# Designing a nanobody against a bacterial ferredoxin

The target was a bacterial ferredoxin: MADKTKRLPDNVAGKYYVDEGCIGCNLCVNTAPTVFAMNADEKAYVKKQPEPGELQDVQAALESCPVSAIGDDGT

The starting nanobody, numbered sequentially along its chain, was: QLQLVESGGGLVQAGGSMRLSCAASGFTSYDTMGWHRQAPGKQRELVAKIYYDITYYDDSVKGRFTISRDNTKNTVYLQMNSLKVEDTAVYYCAAFAFDNGRLQKYWGQGTQVTVSS

This is the structural model for those sequences.
Amino acid sequence: MADKTKRLPDNVAGKYYVDEGCIGCNLCVNTAPTVFAMNADEKAYVKKQPEPGELQDVQAALESCPVSAIGDDGT
Amino acid sequence: QLQLVESGGGLVQAGGSMRLSCAASGFTSYDTMGWHRQAPGKQRELVAKIYYDITYYDDSVKGRFTISRDNTKNTVYLQMNSLKVEDTAVYYCAAFAFDNGRLQKYWGQGTQVTVSS
Repeated sequence: MADKTKRLPDNVAGKYYVDEGCIGCNLCVNTAPTVFAMNADEKAYVKKQPEPGELQDVQAALESCPVSAIGDDGT
Repeated sequence: QLQLVESGGGLVQAGGSMRLSCAASGFTSYDTMGWHRQAPGKQRELVAKIYYDITYYDDSVKGRFTISRDNTKNTVYLQMNSLKVEDTAVYYCAAFAFDNGRLQKYWGQGTQVTVSS
């Protein structure tokens, strides 16, 4: 389970975030490219909080993250 | 056709061991796969997942359960050791795969694990 106290600083504030456990596998960016991006340190982050039509893909990204580094309890 | 079929469940004494298998037709080694469980009256919860050689475990099973994958048999395993009564649940295999450009989640039918004291 992701830890909101360890969220990466690049995340746009909101419900969804990526924490320090991210291994840089790019799966979430491939799954929900309108929400996730990679930073200069090769970590994923939330570049935009999702619209309702993006939630299915964001939820798939969260659940498929191999290290469970994506959380939904950020607010 | 994508298909997940669990096997290996049954009755076991507390402290015992059991291995579950999930035959994963149509999935690849690049697909995240895992095990969830649902106890009576509770929500389905993640137990473990595997992606390539990367594994993740729920805290309640760390050190007792091991997820593994045999790519030559397209099969995912859950080795369960030091079983407790609270491990009693229906265990479901799950996997993610792209379908029509979107990542979709697939479930097996479930296999019952009952741990008796």

All structures here were computed rather than measured, so every effect on binding is a prediction.

## The surface around ferredoxin's Ser64 and Pro66

The first design, T32V/F98W, was predicted to bind better than the starting nanobody. In CDR1, Val32 gave up threonine's hydrogen bond to the backbone of target Ser64 but still rested against that residue. In CDR3, Phe98 had only grazed target Asn30 and Thr31, whereas the larger tryptophan lay against both. Binder Arg102 also gained a hydrogen bond to target Gln56. The broader ring may have mattered, but the mutations came together, and both went forward in the reference, the best design so far.

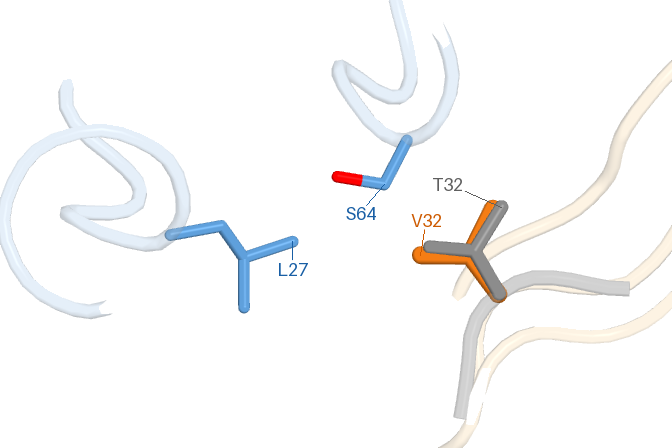
T32V is shown near target Leu27 and Ser64, with the old side chain gray, the new one orange and target residues blue. In every panel, a dashed line is a polar contact in that particular model; the text goes by what most predictions agree on, which may be fewer bonds.

With V32I/K49T, the modelled interaction got far weaker, and the nanobody could not be placed reliably. In the reference, Val32 touched target Ser64, while Lys49 in CDR2 lay against target Pro66 and hydrogen-bonded to Ser68 and the backbone of Glu63 and Cys65. Threonine was probably too short to reach those partners.

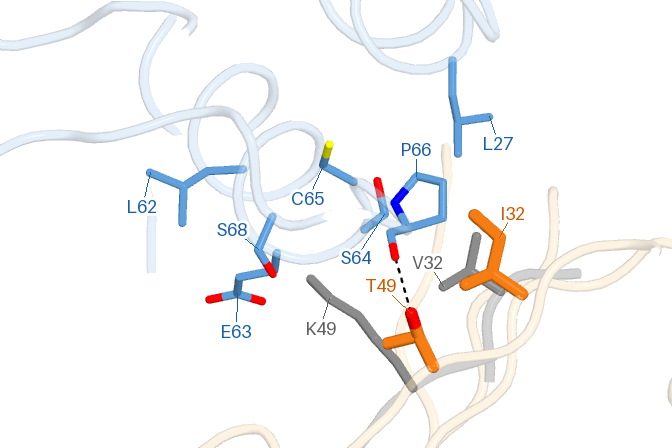
K49T and V32I are shown with target Leu27, Leu62 through Pro66, and Ser68.

K49Y alone was also predicted to bind far worse, again with no dependable pose. This isolated the binder's lysine. Its flexible chain ends in an amine that can donate hydrogen bonds in several directions, an arrangement that a rigid tyrosine ring presumably could not reproduce.

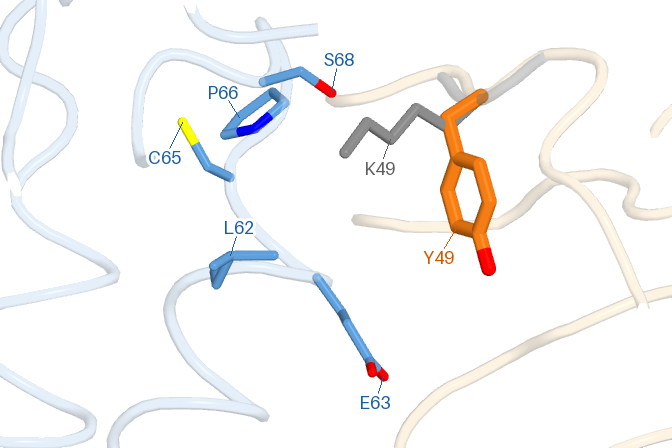
K49Y is laid onto the reference pose beside target Leu62, Glu63, Cys65, Pro66 and Ser68.

T28S/D31E/Y56D was expected to help. Binder position 28 stayed out of steady contact, but the longer Glu31 reached target Leu27. In CDR2, Tyr56 had leaned on target Val67 and Ser68 and hydrogen-bonded to the backbone of Met1; Asp56 instead hydrogen-bonded to Ser68.

Elsewhere, binder Ile54 picked up target Pro66 and binder Phe96 picked up target Ala60, while the binder's Lys49 and Arg102 lost their respective contacts with Pro66 and Gln56. No single mutation could take the credit, and all three entered the reference.

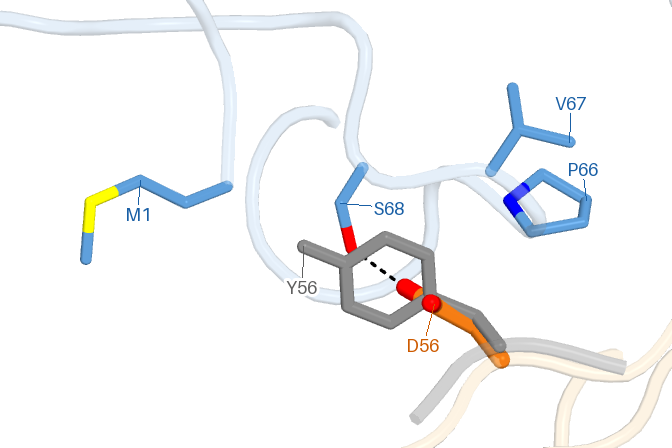
Y56D is shown with target Met1, Pro66, Val67 and Ser68.

K49N/D56F/K105Y made the modelled interaction much weaker than in this new reference. It removed the binder's Lys49 amine, the Asp56 group that bonded to target Ser68, and the Lys105 charge that paired with target Glu63. No trustworthy pose emerged, so the new side chains could not be interpreted.

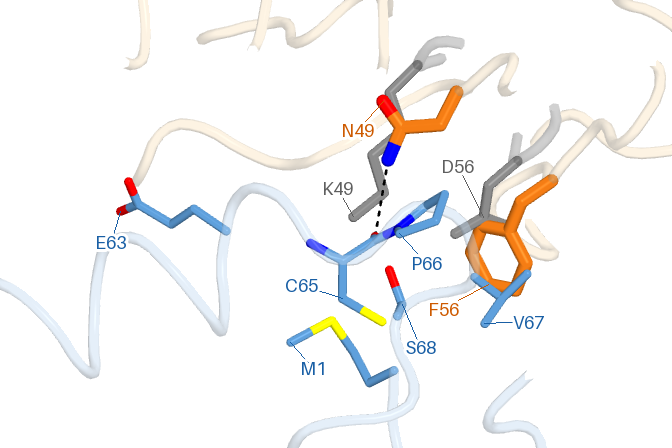
K49N and D56F are shown near target Met1, Glu63 and Cys65 through Ser68.

Next came Y51N/I54F, which was predicted to bind far worse. Binder Tyr51 had spanned target Leu27 and Pro66, but asparagine reached only Pro66. Binder Phe54 kept target Ile23 and traded Pro66 for Val67. New contacts from binder Lys49 to target Pro66 and binder Leu103 to target Leu27 did not compensate. This largely nonpolar patch seemed to prefer the ring at 51 and the branched chain at 54.

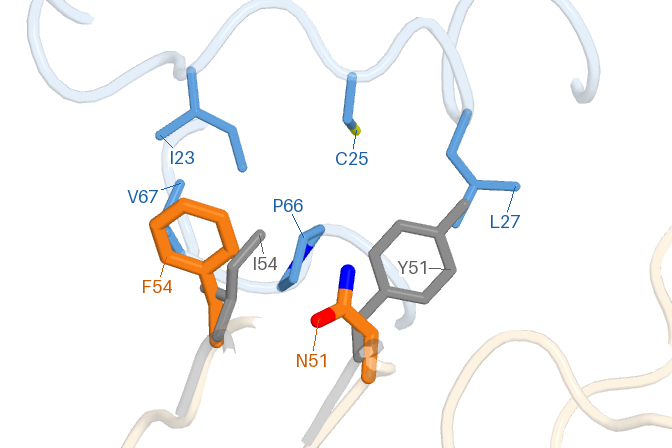
I54F and Y51N are shown with target Ile23, Cys25, Leu27, Pro66 and Val67.

## CDR1, CDR3 and the target's helices

The single mutation Y30I was predicted to improve binding, and it joined the reference. Neither side chain at this CDR1 position touched the target consistently. Binder Gln104 gained a hydrogen bond to target Gln56, while binder Trp98 lost contact with target Thr31. An indirect effect on loop shape was possible, but the contacts did not settle the cause.

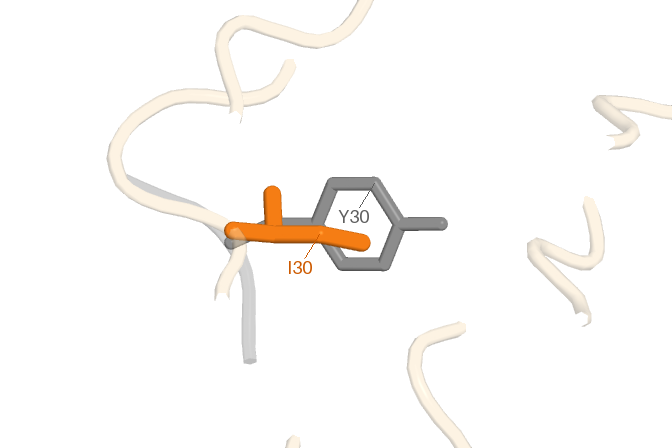
Y30I is shown with no target residue close enough to draw.

K105N was expected to hurt badly. The binder's lysine had formed a salt bridge with target Glu63, whereas the short, neutral asparagine merely brushed target Ala60. Binder Val32, Ile54 and Phe96 also lost contact with target Ser64, Ile23 and Glu63, respectively, although new contacts formed with target Thr31 and Leu27. The charge pair probably helped to seat the whole nanobody.

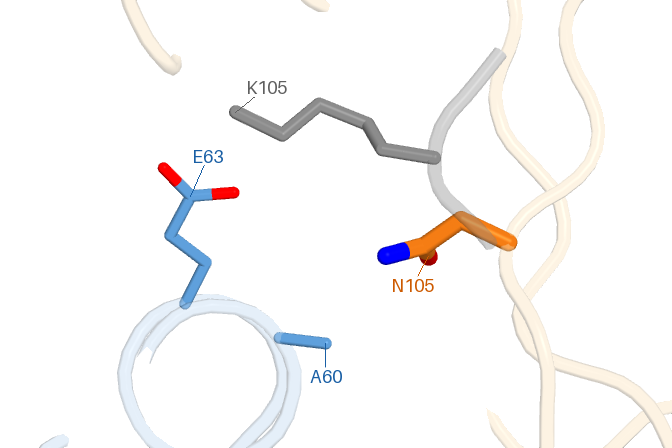
K105N is shown beside target Ala60 and Glu63.

With E31V/Y52E/W98F, the modelled interaction got far weaker. Binder Val31 still touched target Leu27, and position 52 had no lasting contact before or after. The binder's ring at 98 moved from target Asn30 to Leu27, and its Gln104 lost the bond to target Gln56. The smaller ring or the new negative charge at 52, near an acidic target, may have contributed.

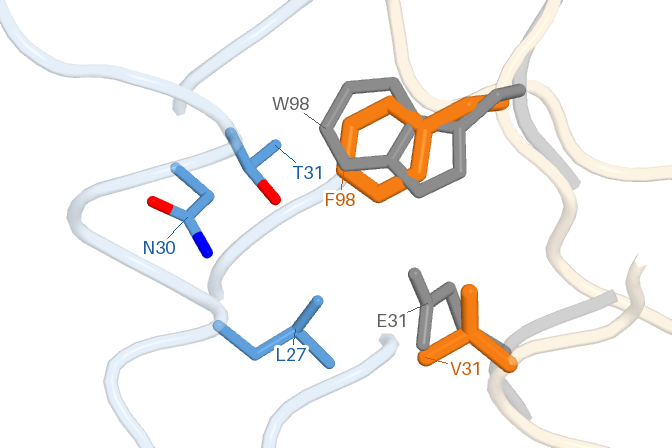
W98F and E31V are shown with target Leu27, Asn30 and Thr31.

## The Cys25 and Pro66 patch and its flanks

V32I/Y51W/I54V was predicted to bind worse. Binder Ile32 added target Leu27 and Pro66 to its Ser64 contact, while binder Trp51 kept target Cys25 and Pro66 but lost Leu27. Val54 retained isoleucine's partners, and the binder's Gln104 hydrogen bond disappeared. Enlarging two side chains that faced the same patch may have crowded it.

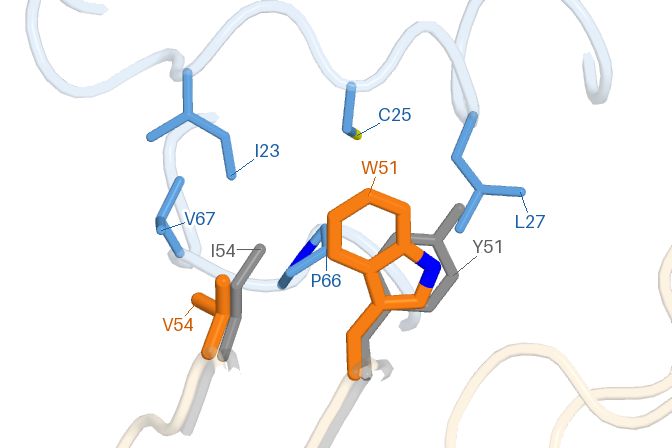
Y51W and I54V are shown with target Ile23, Cys25, Leu27, Pro66 and Val67.

K49V/I54V/Q104H was expected to hurt greatly, and it gave no reliable pose. It altered the binder residues that held the target's Glu63 to Ser68 stretch, its Ile23 and Pro66, and its Gln56. Valine's side chain cannot donate hydrogen bonds, so the loss of Lys49 was the likeliest cause, though it was not isolated here.

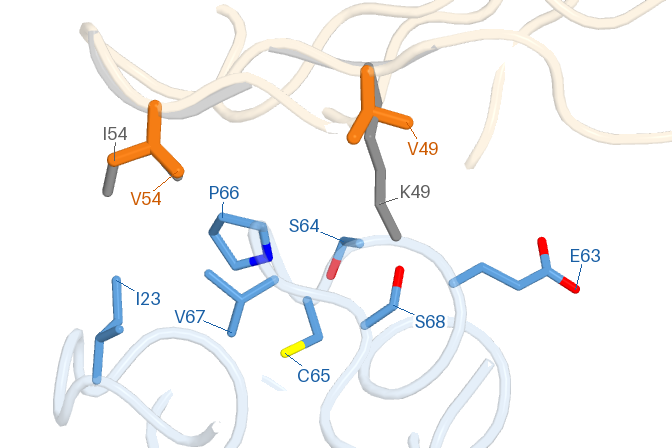
K49V and I54V are laid onto the reference pose near target Ile23 and Glu63 through Ser68.

The modelled interaction got weaker with I30Y/W98F/Q104E, which reversed two earlier mutations. Binder Tyr30 made no steady contact, and Phe98 touched target Leu27 as well as Asn30. Binder Glu104 only skimmed target Gln56, where glutamine had hydrogen-bonded. Exchanging an amide for a charged group that cannot donate may have added to the cost of the reversions.

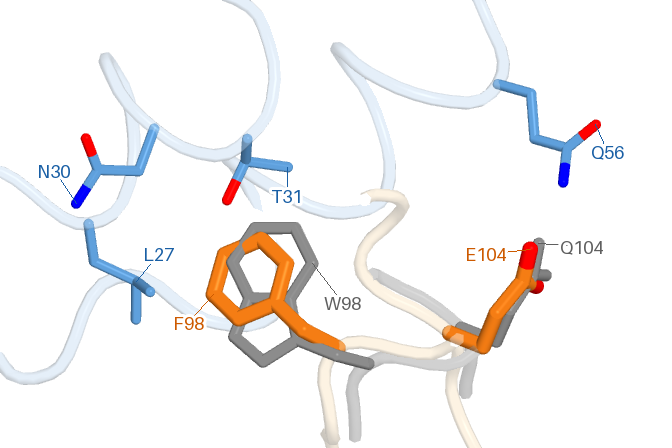
W98F and Q104E are shown with target Leu27, Asn30, Thr31 and Gln56.

V32S/Y51T was predicted to bind worse. Binder Ser32 stayed against target Ser64, and binder Thr51 gained a hydrogen bond to that residue's backbone. Threonine kept target Pro66 but, unlike tyrosine, missed Cys25 and Leu27. The new bond apparently did not repay the lost nonpolar coverage.

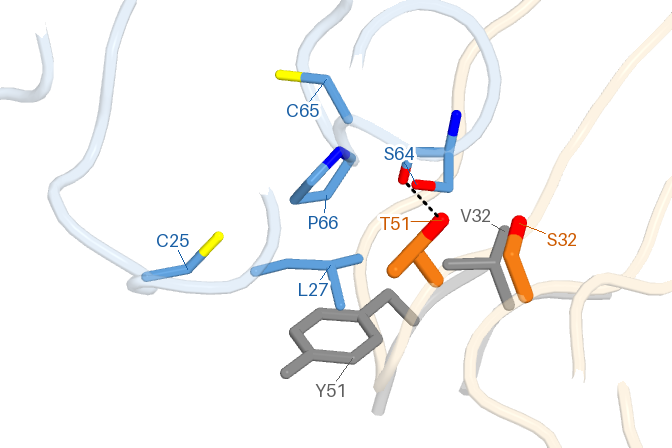
Y51T and V32S are shown with target Cys25, Leu27 and Ser64 through Pro66.

## The acidic side chains of CDR1 and CDR2

E31A/D56G left predicted binding about the same, so the reference stood. Binder Ala31 scarcely reached target Leu27, while Gly56 replaced the bond to target Ser68 with a backbone-to-backbone hydrogen bond to target Pro66. Binder Trp98 also regained target Thr31. The gains and losses may have balanced.

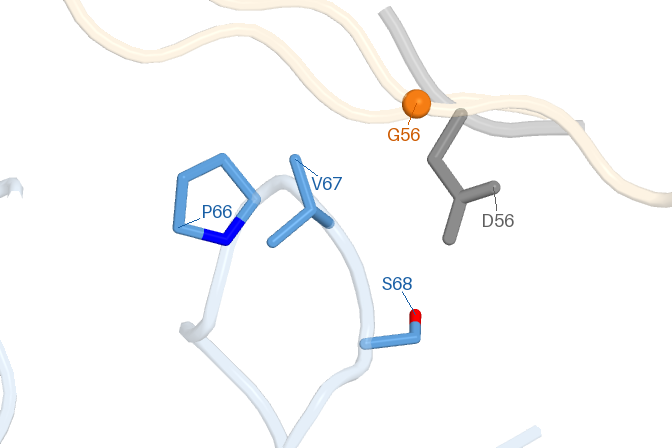
D56G is shown beside target Pro66, Val67 and Ser68.

D53T was expected to make little difference, and it was not kept. Neither aspartate nor threonine at this CDR2 position held a steady contact with the target, which fitted the result.

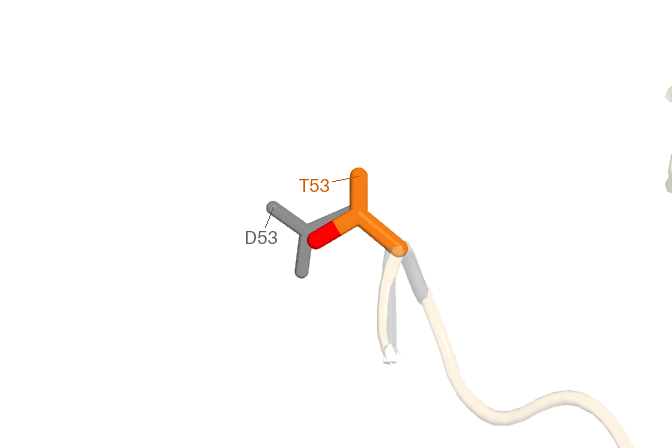
D53T is shown with no target residue near enough to draw.

E31F made the modelled interaction far weaker. Binder Phe31 touched target Leu27, as glutamate had, but binder Gln104 lost its bond to target Gln56. The local contact did not explain so large a drop; perhaps the bulky ring shifted how the nanobody sat.

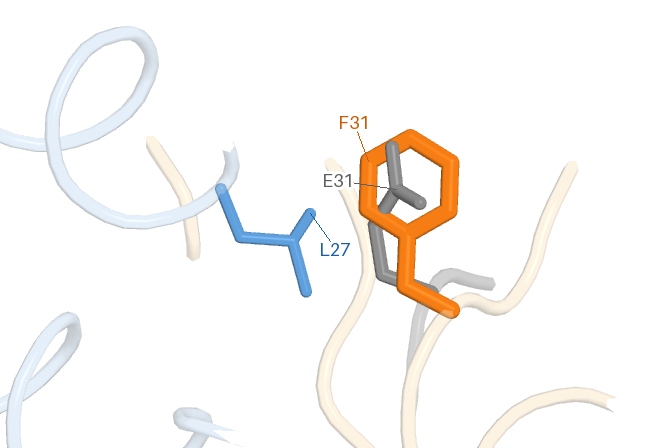
E31F is shown beside target Leu27.

## The interface as a whole

The best design was the reference established by Y30I, carrying T28S/Y30I/D31E/T32V/Y56D/F98W. It was predicted to bind far better than the start, with a confidently modelled interface.

Its sequence was: QLQLVESGGGLVQAGGSMRLSCAASGFSSIEVMGWHRQAPGKQRELVAKIYYDITDYDDSVKGRFTISRDNTKNTVYLQMNSLKVEDTAVYYCAAFAWDNGRLQKYWGQGTQVTVSS

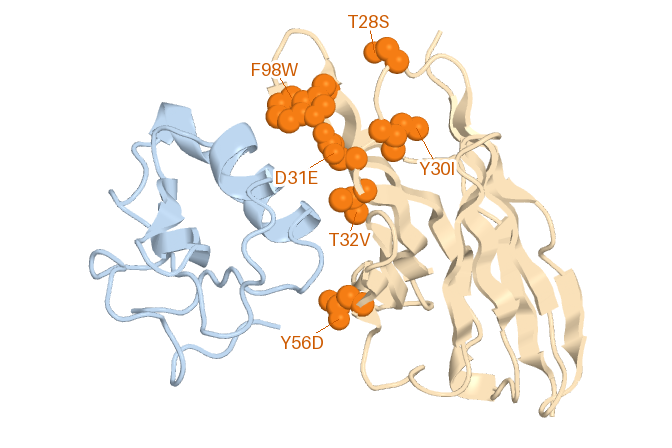
The whole final complex is shown with the target pale blue, the binder pale orange and side chains that differ from the start as orange spheres.

The predictions most clearly favored two binder lysines: Lys49, hydrogen-bonding to the target's Glu63 to Ser68 stretch, and Lys105, pairing with target Glu63. Around them, mostly on evidence from combined mutations, they favored a compact Val32 against target Ser64, an aromatic Tyr51 across target Cys25, Leu27 and Pro66, a branched Ile54 against target Ile23, a broad Trp98 against target Asn30, and a neutral amide at 104 for target Gln56. Isoleucine was preferred to tyrosine at binder position 30 without any steady contact. The binder's Phe96, Leu103 and Arg102, the last paired with target Asp57, also lined the interface but were never varied.

The predictions argued against replacing either lysine, placing a bulky ring at binder position 31, or, less certainly, resizing Tyr51 and its neighbors on the patch around target Pro66.